Nanobody substitutions at the surface of an ANTAR domain protein

The target was an ANTAR domain-containing protein from Amycolatopsis. The site comprised a helical surface and its adjoining loops. All structures and binding effects described here were computed, not measured.

Target sequence: MSETTLSPAASSGSPDPTDDVVAMRDRLRFYRSRAEQLQYALDHRLPIEQAKGILAERYQIDIDAAFELLRSFCRNNNMKIHDVARTLVVQPSEGDRRISC

Starting nanobody sequence: QVQLQESGGGLVQPGGSLRLSCAASGSISDSNLVGWYRQAPGKQREPVAISVSEDTTHYAEPVKGRFTISRDNAQNKVYLQMNSLKPEDTAVYYCWLHDLRTGRESWGQGTQVTVSS

Co-folded model of the target and the binder:
């Protein structure tokens, strides 16, 4: 196996091994936090976007109107938008004409 | 089940205006979609205006800027103000209510709108 090793452009970097370990831990912590944020967005925002698409198609309205429909329904029935969106996404797309709580 | 009754249709010249009214036999709440569909001879029934909340309405592209829907939930009525009418707007107009809690739909019997010279 051939390997090409290039001299680091910044050989005057941190010479202290403790600083290198701290920098690596900070980078790992940063990327873990980013991964957790992305996972949270997938778990909580994606169902809302999918629900908007389902409602827009079901009622022949645009996406913005579908989002207001979802928000207004949740507000008027004292429901969490995430819970209602998840329920809509889980239901088969067979023309169900109600929003379950 | 809510019953719907339209009124206000008729014959009007191009460029004229009409106001359609729809009376509901039961409560219209913010949980309900209300709106207007139309069906011209030989065509499929199509949406015209759908109110999704007091502040938000979807209008079909051919009627944007000319038609305005409004709701009176206290009196259980919905209206369609139609301005700058064109021969292409000639159709039977139907009031429509969709109960989001139950999934039930209600349709009126329709009112004829004819735009002709």
């Amino acid at each position: 196996m051939s390997e090409t090793t290039l001299s680091p452009a910044a050989s005057s970097g941190s010479p202290d091994p403790t600083d290198d370990v701290v920098a690596m831990r900070d980078r790992l912590r940063f990327y873990r936090s980013r991964a957790e944020q992305l996972q949270y967005a997938l778990d909580h925002r994606l169902p809302i976007e999918q629900a908007k698409g389902i409602l827009a198609e079901r009622y022949q309205i645009d996406i913005d109107a579908a989002f207001e429909l979802l928000r207004s329904f949740c507000r008027n029935n004292n429901m969490k938008i995430h819970d209602v969106a998840r329920t809509l996404v889980v239901q088969p797309s067979e023309g169900d004409r109600r929003i379950s709580c | 089940q809510v019953q719907l009754q339209e009124s206000g249709g008729g014959l009007v010249q191009p460029g004229g205006s009409l106001r359609l009214s729809c009376a509901a036999s039961g409560s219209i709440s913010d949980s309900n979609l209300v709106g207007w569909y139309r069906q011209a001879p030989g065509k499929q029934r199509e949406p015209v205006a759908i109110s999704v909340s007091e502040d938000t309405t979807h209008y079909a592209e051919p009627v944007k800027g000319r038609f305005t829907i409004s709701r009176d939930n206290a009196q259980n009525k919905v209206y369609l103000q139609m301005n700058s009418l064109k021969p292409e707007d000639t159709a039977v107009y139907y009031c429509w209510l969709h109960d989001l809690r139950t999934g039930r739909e209600s349709w009126g019997q329709g009112t004829q709108v004819t735009v002709s010279s």

Numbering is sequential along each chain, rather than by an antibody scheme. Each variant was made from, and compared with, the best design so far (the parent). Substitutions always refer to the nanobody.

The first variant, Ser31→Asp/Ser53→Gly, changed a CDR1 serine that grazed target Phe73, Asn76 and Asn77 and a CDR2 serine that grazed target Ser72. It was predicted to weaken binding and was discarded. No reliable complex emerged, although placing a charge beside an aromatic ring may have been costly.

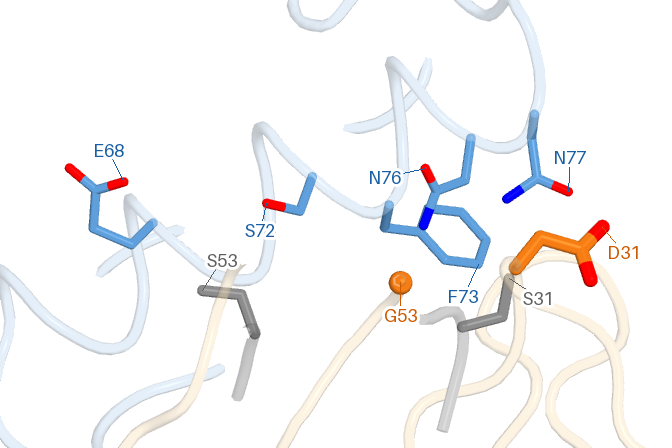
Ser31→Asp/Ser53→Gly near target Ser72, Phe73 and Asn77, with old side chains gray, new ones orange and target residues blue. Here and below, any dashes link polar atoms that lie close in one sampled model; only those that persist from model to model count as bonds in the text.

Ser53→Asn/Thr56→Ile replaced CDR2 residues in marginal contact with target Ser72 and Glu68, respectively. Predicted binding fell sharply, and the parent stayed. The binding mode was unresolved, and such light original contacts did not explain the loss.

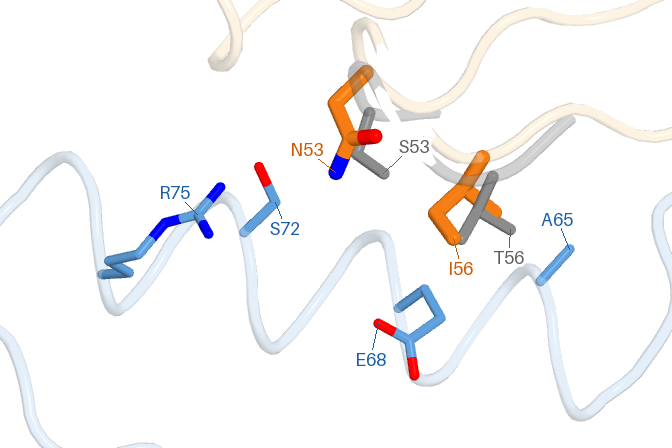
Ser53→Asn/Thr56→Ile near target Glu68 and Ser72.

In His58→Met/His98→Tyr, the CDR2 histidine had rested against target Ile61 and Ala65, and the CDR3 histidine had packed and hydrogen-bonded with target Tyr59. The pair was predicted to weaken binding greatly and was dropped. It could not be docked with confidence, perhaps because both ends of this hydrophobic patch were disturbed.

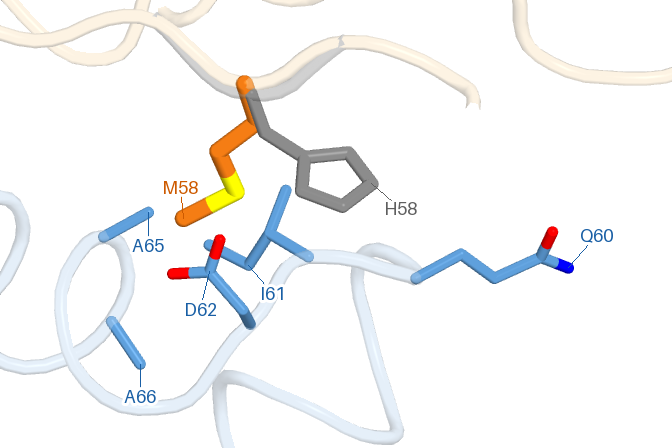
His58→Met near target Ile61 and Ala65, with the variant superimposed on the parent's pose.

Ser53→Tyr/Leu100→Tyr introduced rings at the serine beside target Ser72 and the CDR3 leucine against target Phe73. Weaker binding was predicted, so neither was kept. The pose was uncertain; either ring may have been too bulky.

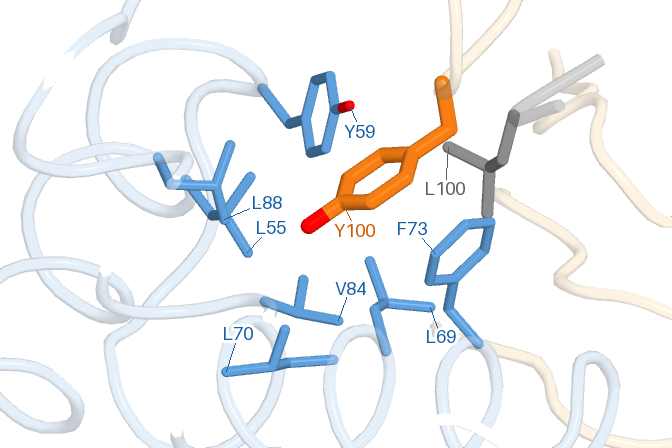
Leu100→Tyr among target Tyr59, Leu69 and Phe73.

Asp30→Asn/Thr102→Arg altered a CDR1 residue lying against target Asn76 and a CDR3 residue without a persistent contact. This variant was predicted to strengthen binding and became the parent. Asn30 formed a backbone hydrogen bond to target Asn77, and nanobody Glu105 met target Arg58, while Arg102 found no stable partner. The new contacts or the more positive net charge may have helped, but neither substitution could be credited alone.

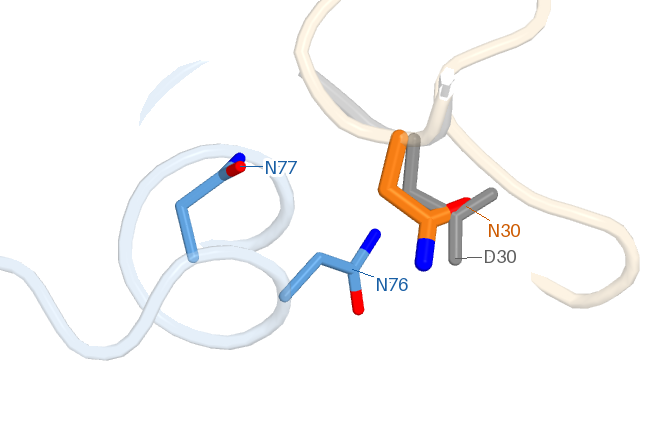
Asp30→Asn near target Asn76 and Asn77, with the old nanobody superimposed on the new pose.

Ser31→Asp/Thr56→Ile came next. Ser31 lightly touched target Phe73 and Asn77, and Thr56 now lay against target Ser72 and hydrogen-bonded to it. A large loss of binding was predicted, and the variant was set aside. No dependable pose was found, but isoleucine lacks the hydroxyl that probably made that bond.

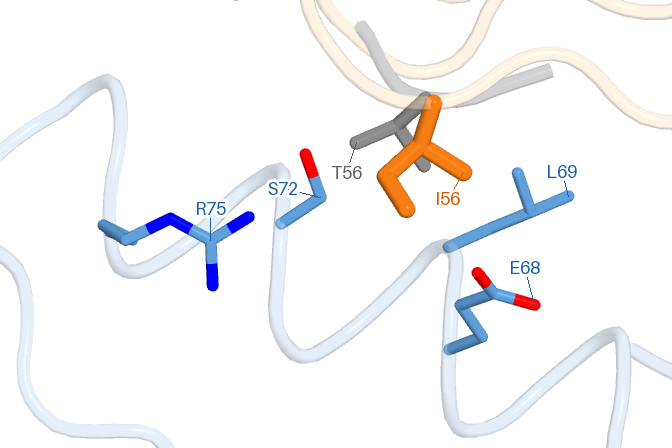
Thr56→Ile near target Glu68 and Ser72, with the variant superimposed on the parent's pose.

Val52→Pro/His98→Arg replaced a CDR2 valine contacting target Leu69, Ser72 and Phe73, and the histidine contacting target Arg58 and hydrogen-bonded to target Tyr59. The substitutions were predicted to weaken binding severely and were not retained. With no credible complex, possible causes included proline distorting CDR2 and repulsion between the new arginine and target Arg58.

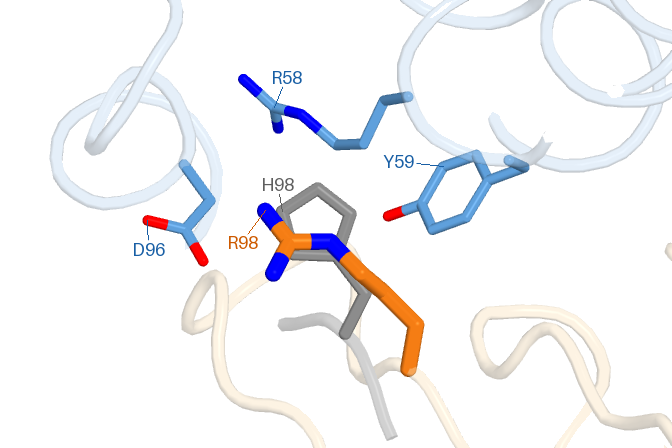
His98→Arg near target Arg58 and Tyr59.

Thr56→Ser/His58→Val shortened the residue bonded to target Ser72 and the one covering target Ile61 and Ala65. Binding was predicted to weaken, leaving the parent in place. Ser56 kept the hydrogen bond, but Val58 reached only Ala65. Nanobody Pro47 lost target Ile61, and nanobody Ile50 lost target Tyr59 and Leu69. This thinner hydrophobic packing apparently outweighed new contacts from Asn30 to target Asn76 and between the backbones of Leu100 and target Ile99.

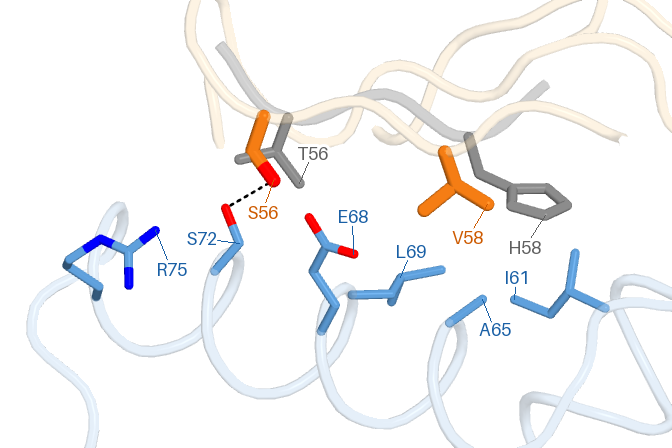
Thr56→Ser/His58→Val near target Ile61, Ala65 and Ser72.

In Ser53→Tyr/Leu100→Ser, the original serine skimmed target Ser72 and Asn76, and the leucine sat against target Phe73 and Leu88. The prediction was for much weaker binding, and the variant was discarded. Its placement was unreliable, though a small polar side chain would be expected to leave those hydrophobic residues poorly covered.

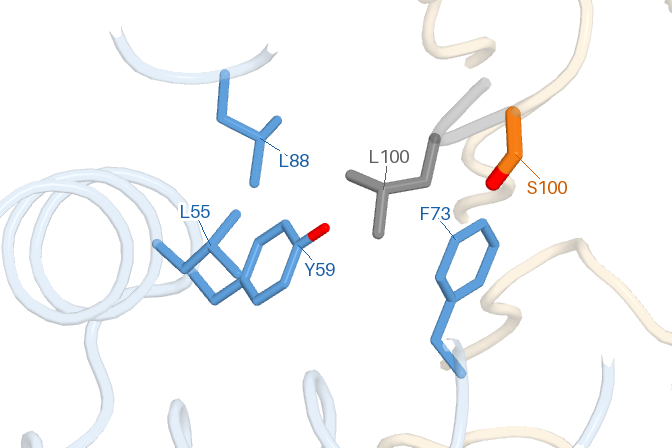
Leu100→Ser near target Phe73 and Leu88, with the variant superimposed on the parent's pose.

Ser53→Gly/Arg101→Asn changed the same serine and a CDR3 arginine resting on target Phe73. Predicted binding was essentially unchanged, and the parent was retained. Gly53 only brushed target Asn76, and Asn101 target Phe73 and Met79. Neither original side chain seemed essential in this pose, which hinted that Asp31 had caused the first variant's loss.

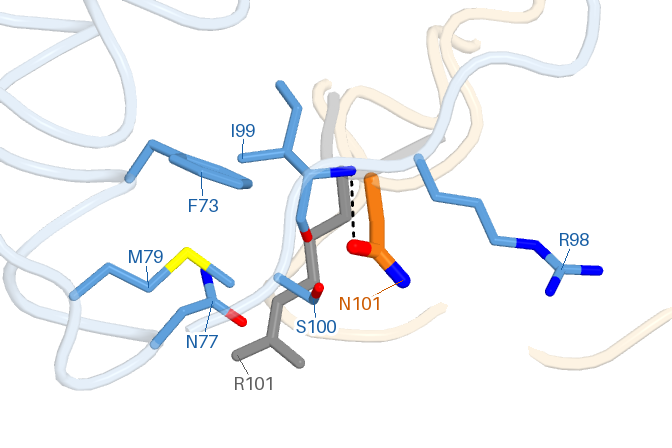
Arg101→Asn near target Phe73, Asn77 and Met79.

Asn30→Ser/His98→Trp replaced the residue with a backbone hydrogen bond to target Asn77 and the histidine beside target Arg58 and Tyr59. The pair was predicted to weaken binding greatly and went no further. The complex was poorly defined; tryptophan may not have reproduced histidine's fit against Tyr59.

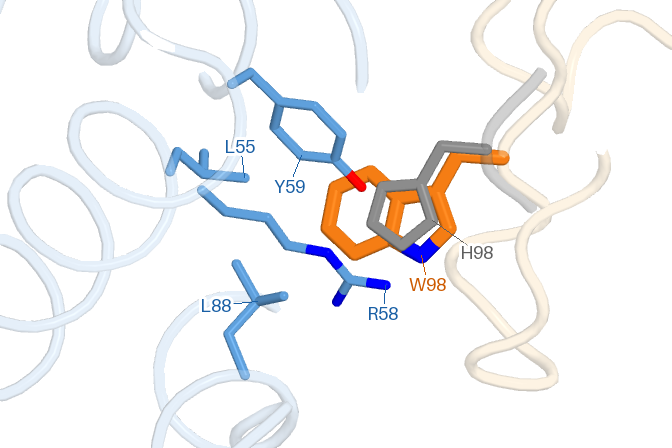
His98→Trp near target Arg58 and Tyr59.

Ile50→Thr/Ser53→Phe changed a CDR2 isoleucine lying on target Tyr59 and Leu69, and the serine close to target Ser72 and Asn76. Far weaker binding was predicted, and the parent stood. No trustworthy pose resulted, but lost hydrophobic surface at position 50 or crowding at 53 could have been responsible.

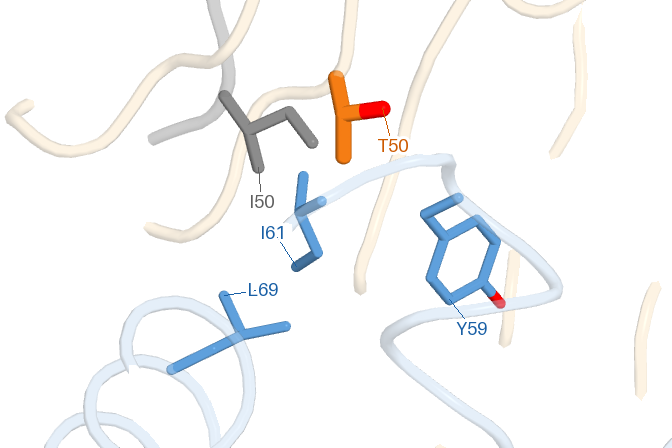
Ile50→Thr near target Tyr59, Ile61 and Leu69.

Ser31→Asn/His58→Asn placed amides at the serine grazing target Phe73 and Asn77 and the histidine against target Ile61 and Ala65. It was predicted to strengthen binding and was adopted as the parent. Asn31 hydrogen-bonded to target Asn77, while Asn58 kept the histidine's contacts and bonded to the backbone of target Asp62. The pose shifted, bringing nanobody Ile50 and Val52 onto target Ile61, and Val52 onto Ala65. Nanobody Asn30, Tyr37 and Arg45 lost hydrogen bonds to target Asn77, Tyr59 and Gln60, respectively. The new bonds and packing together probably more than compensated.

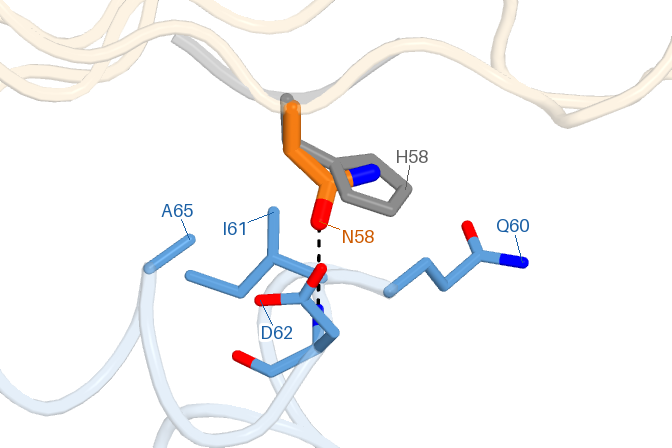
His58→Asn near target Ile61, Asp62 and Ala65, with the old nanobody superimposed on the new pose.

Ser53→Arg/Arg101→Tyr was tested in this shifted pose, where Ser53 touched and hydrogen-bonded to target Glu68, and Arg101 lay on target Phe73 and bonded to Asn77. Predicted binding dropped steeply, so both were rejected. No convincing complex formed. Arginine could in principle pair with Glu68, but the changes may have broken both existing bonds.

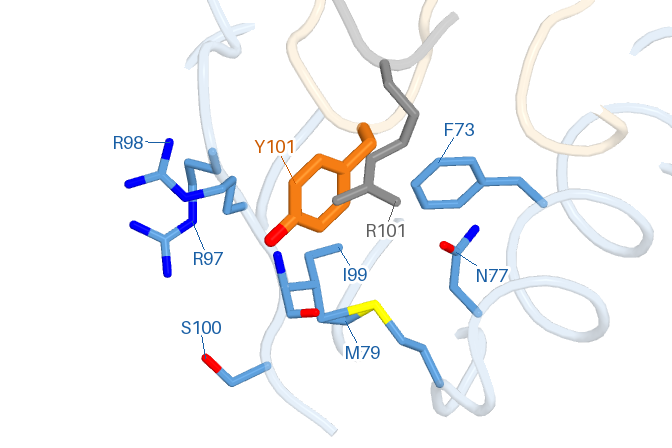
Arg101→Tyr near target Phe73, Asn77 and Met79.

Asn58→His/Gly103→Pro restored histidine where asparagine engaged target Ile61, Ala65 and the Asp62 backbone, and replaced a CDR3 glycine grazing target Arg97 and Arg98. The variant was predicted to weaken binding and was not kept. His58 hydrogen-bonded to target Gln60 and Asp62, and Pro103 met target Arg98, but His58 did not contact Ala65, and Val52 left Ile61. Lost packing or a stiffened CDR3 may have outweighed the added polar contacts.

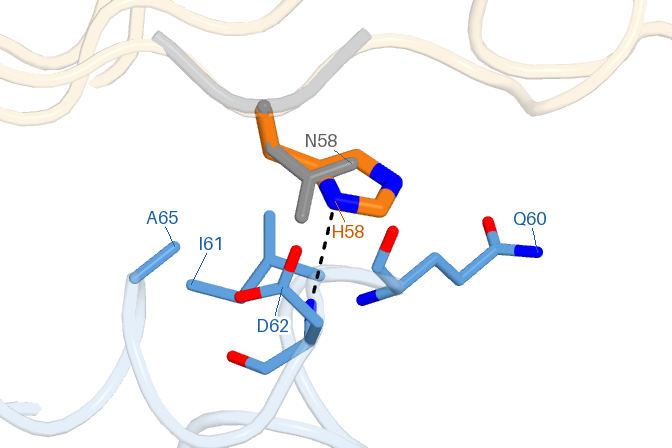
Asn58→His near target Gln60, Ile61, Asp62 and Ala65.

His98→Gln/Leu100→Asp replaced the histidine against target Tyr59 and the leucine nestled among target Tyr59, Leu69, Phe73 and Ile99, backbone-bonded to the last. It was predicted to weaken binding greatly and was discarded. Although no pose could be assigned confidently, burying a carboxylate among these residues was likely unfavorable.

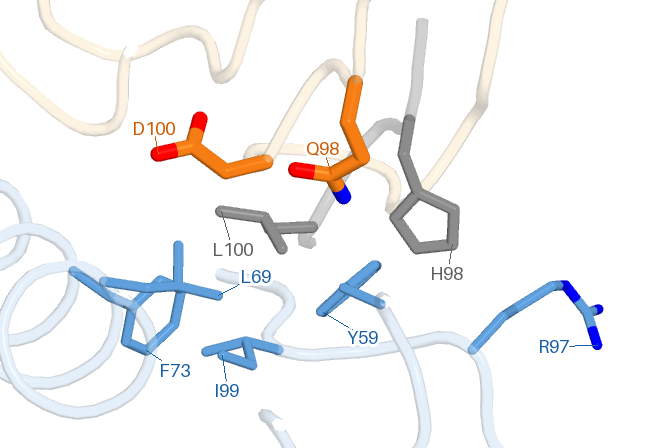
His98→Gln/Leu100→Asp near target Tyr59, Leu69, Phe73 and Ile99.

The best design carried Asp30→Asn/Ser31→Asn/His58→Asn/Thr102→Arg. It was predicted to bind much more strongly than the starting nanobody, with moderate confidence in the modelled interface.

Final nanobody sequence: QVQLQESGGGLVQPGGSLRLSCAASGSISNNNLVGWYRQAPGKQREPVAISVSEDTTNYAEPVKGRFTISRDNAQNKVYLQMNSLKPEDTAVYYCWLHDLRRGRESWGQGTQVTVSS

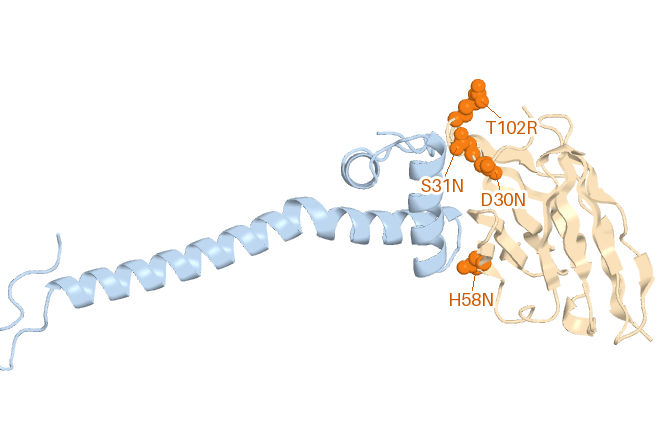
The final complex, with the target pale blue, the nanobody pale orange and side chains differing from the start as orange spheres.

Overall, the predictions favored hydrophobic cover of target Tyr59, Ile61, Ala65, Leu69 and Phe73, supplied by nanobody Leu33, Ile50, Val52, Trp96, His98 and Leu100. Around this core they favored compact, neutral hydrogen-bonding groups: Asn31 toward target Asn77, Ser53 toward target Glu68 and Asn58 toward the backbone of target Asp62. Arg101 also bonded to target Asn77, although it had seemed dispensable in the earlier pose. Every variant replacing His98 or Leu100 lost predicted binding, as did those with aspartate at 31, a bulky residue at 53, isoleucine at 56, threonine at 50 or proline at 52. These are the changes to avoid, with the caveat that all were tested in pairs, so individual effects remained inferences.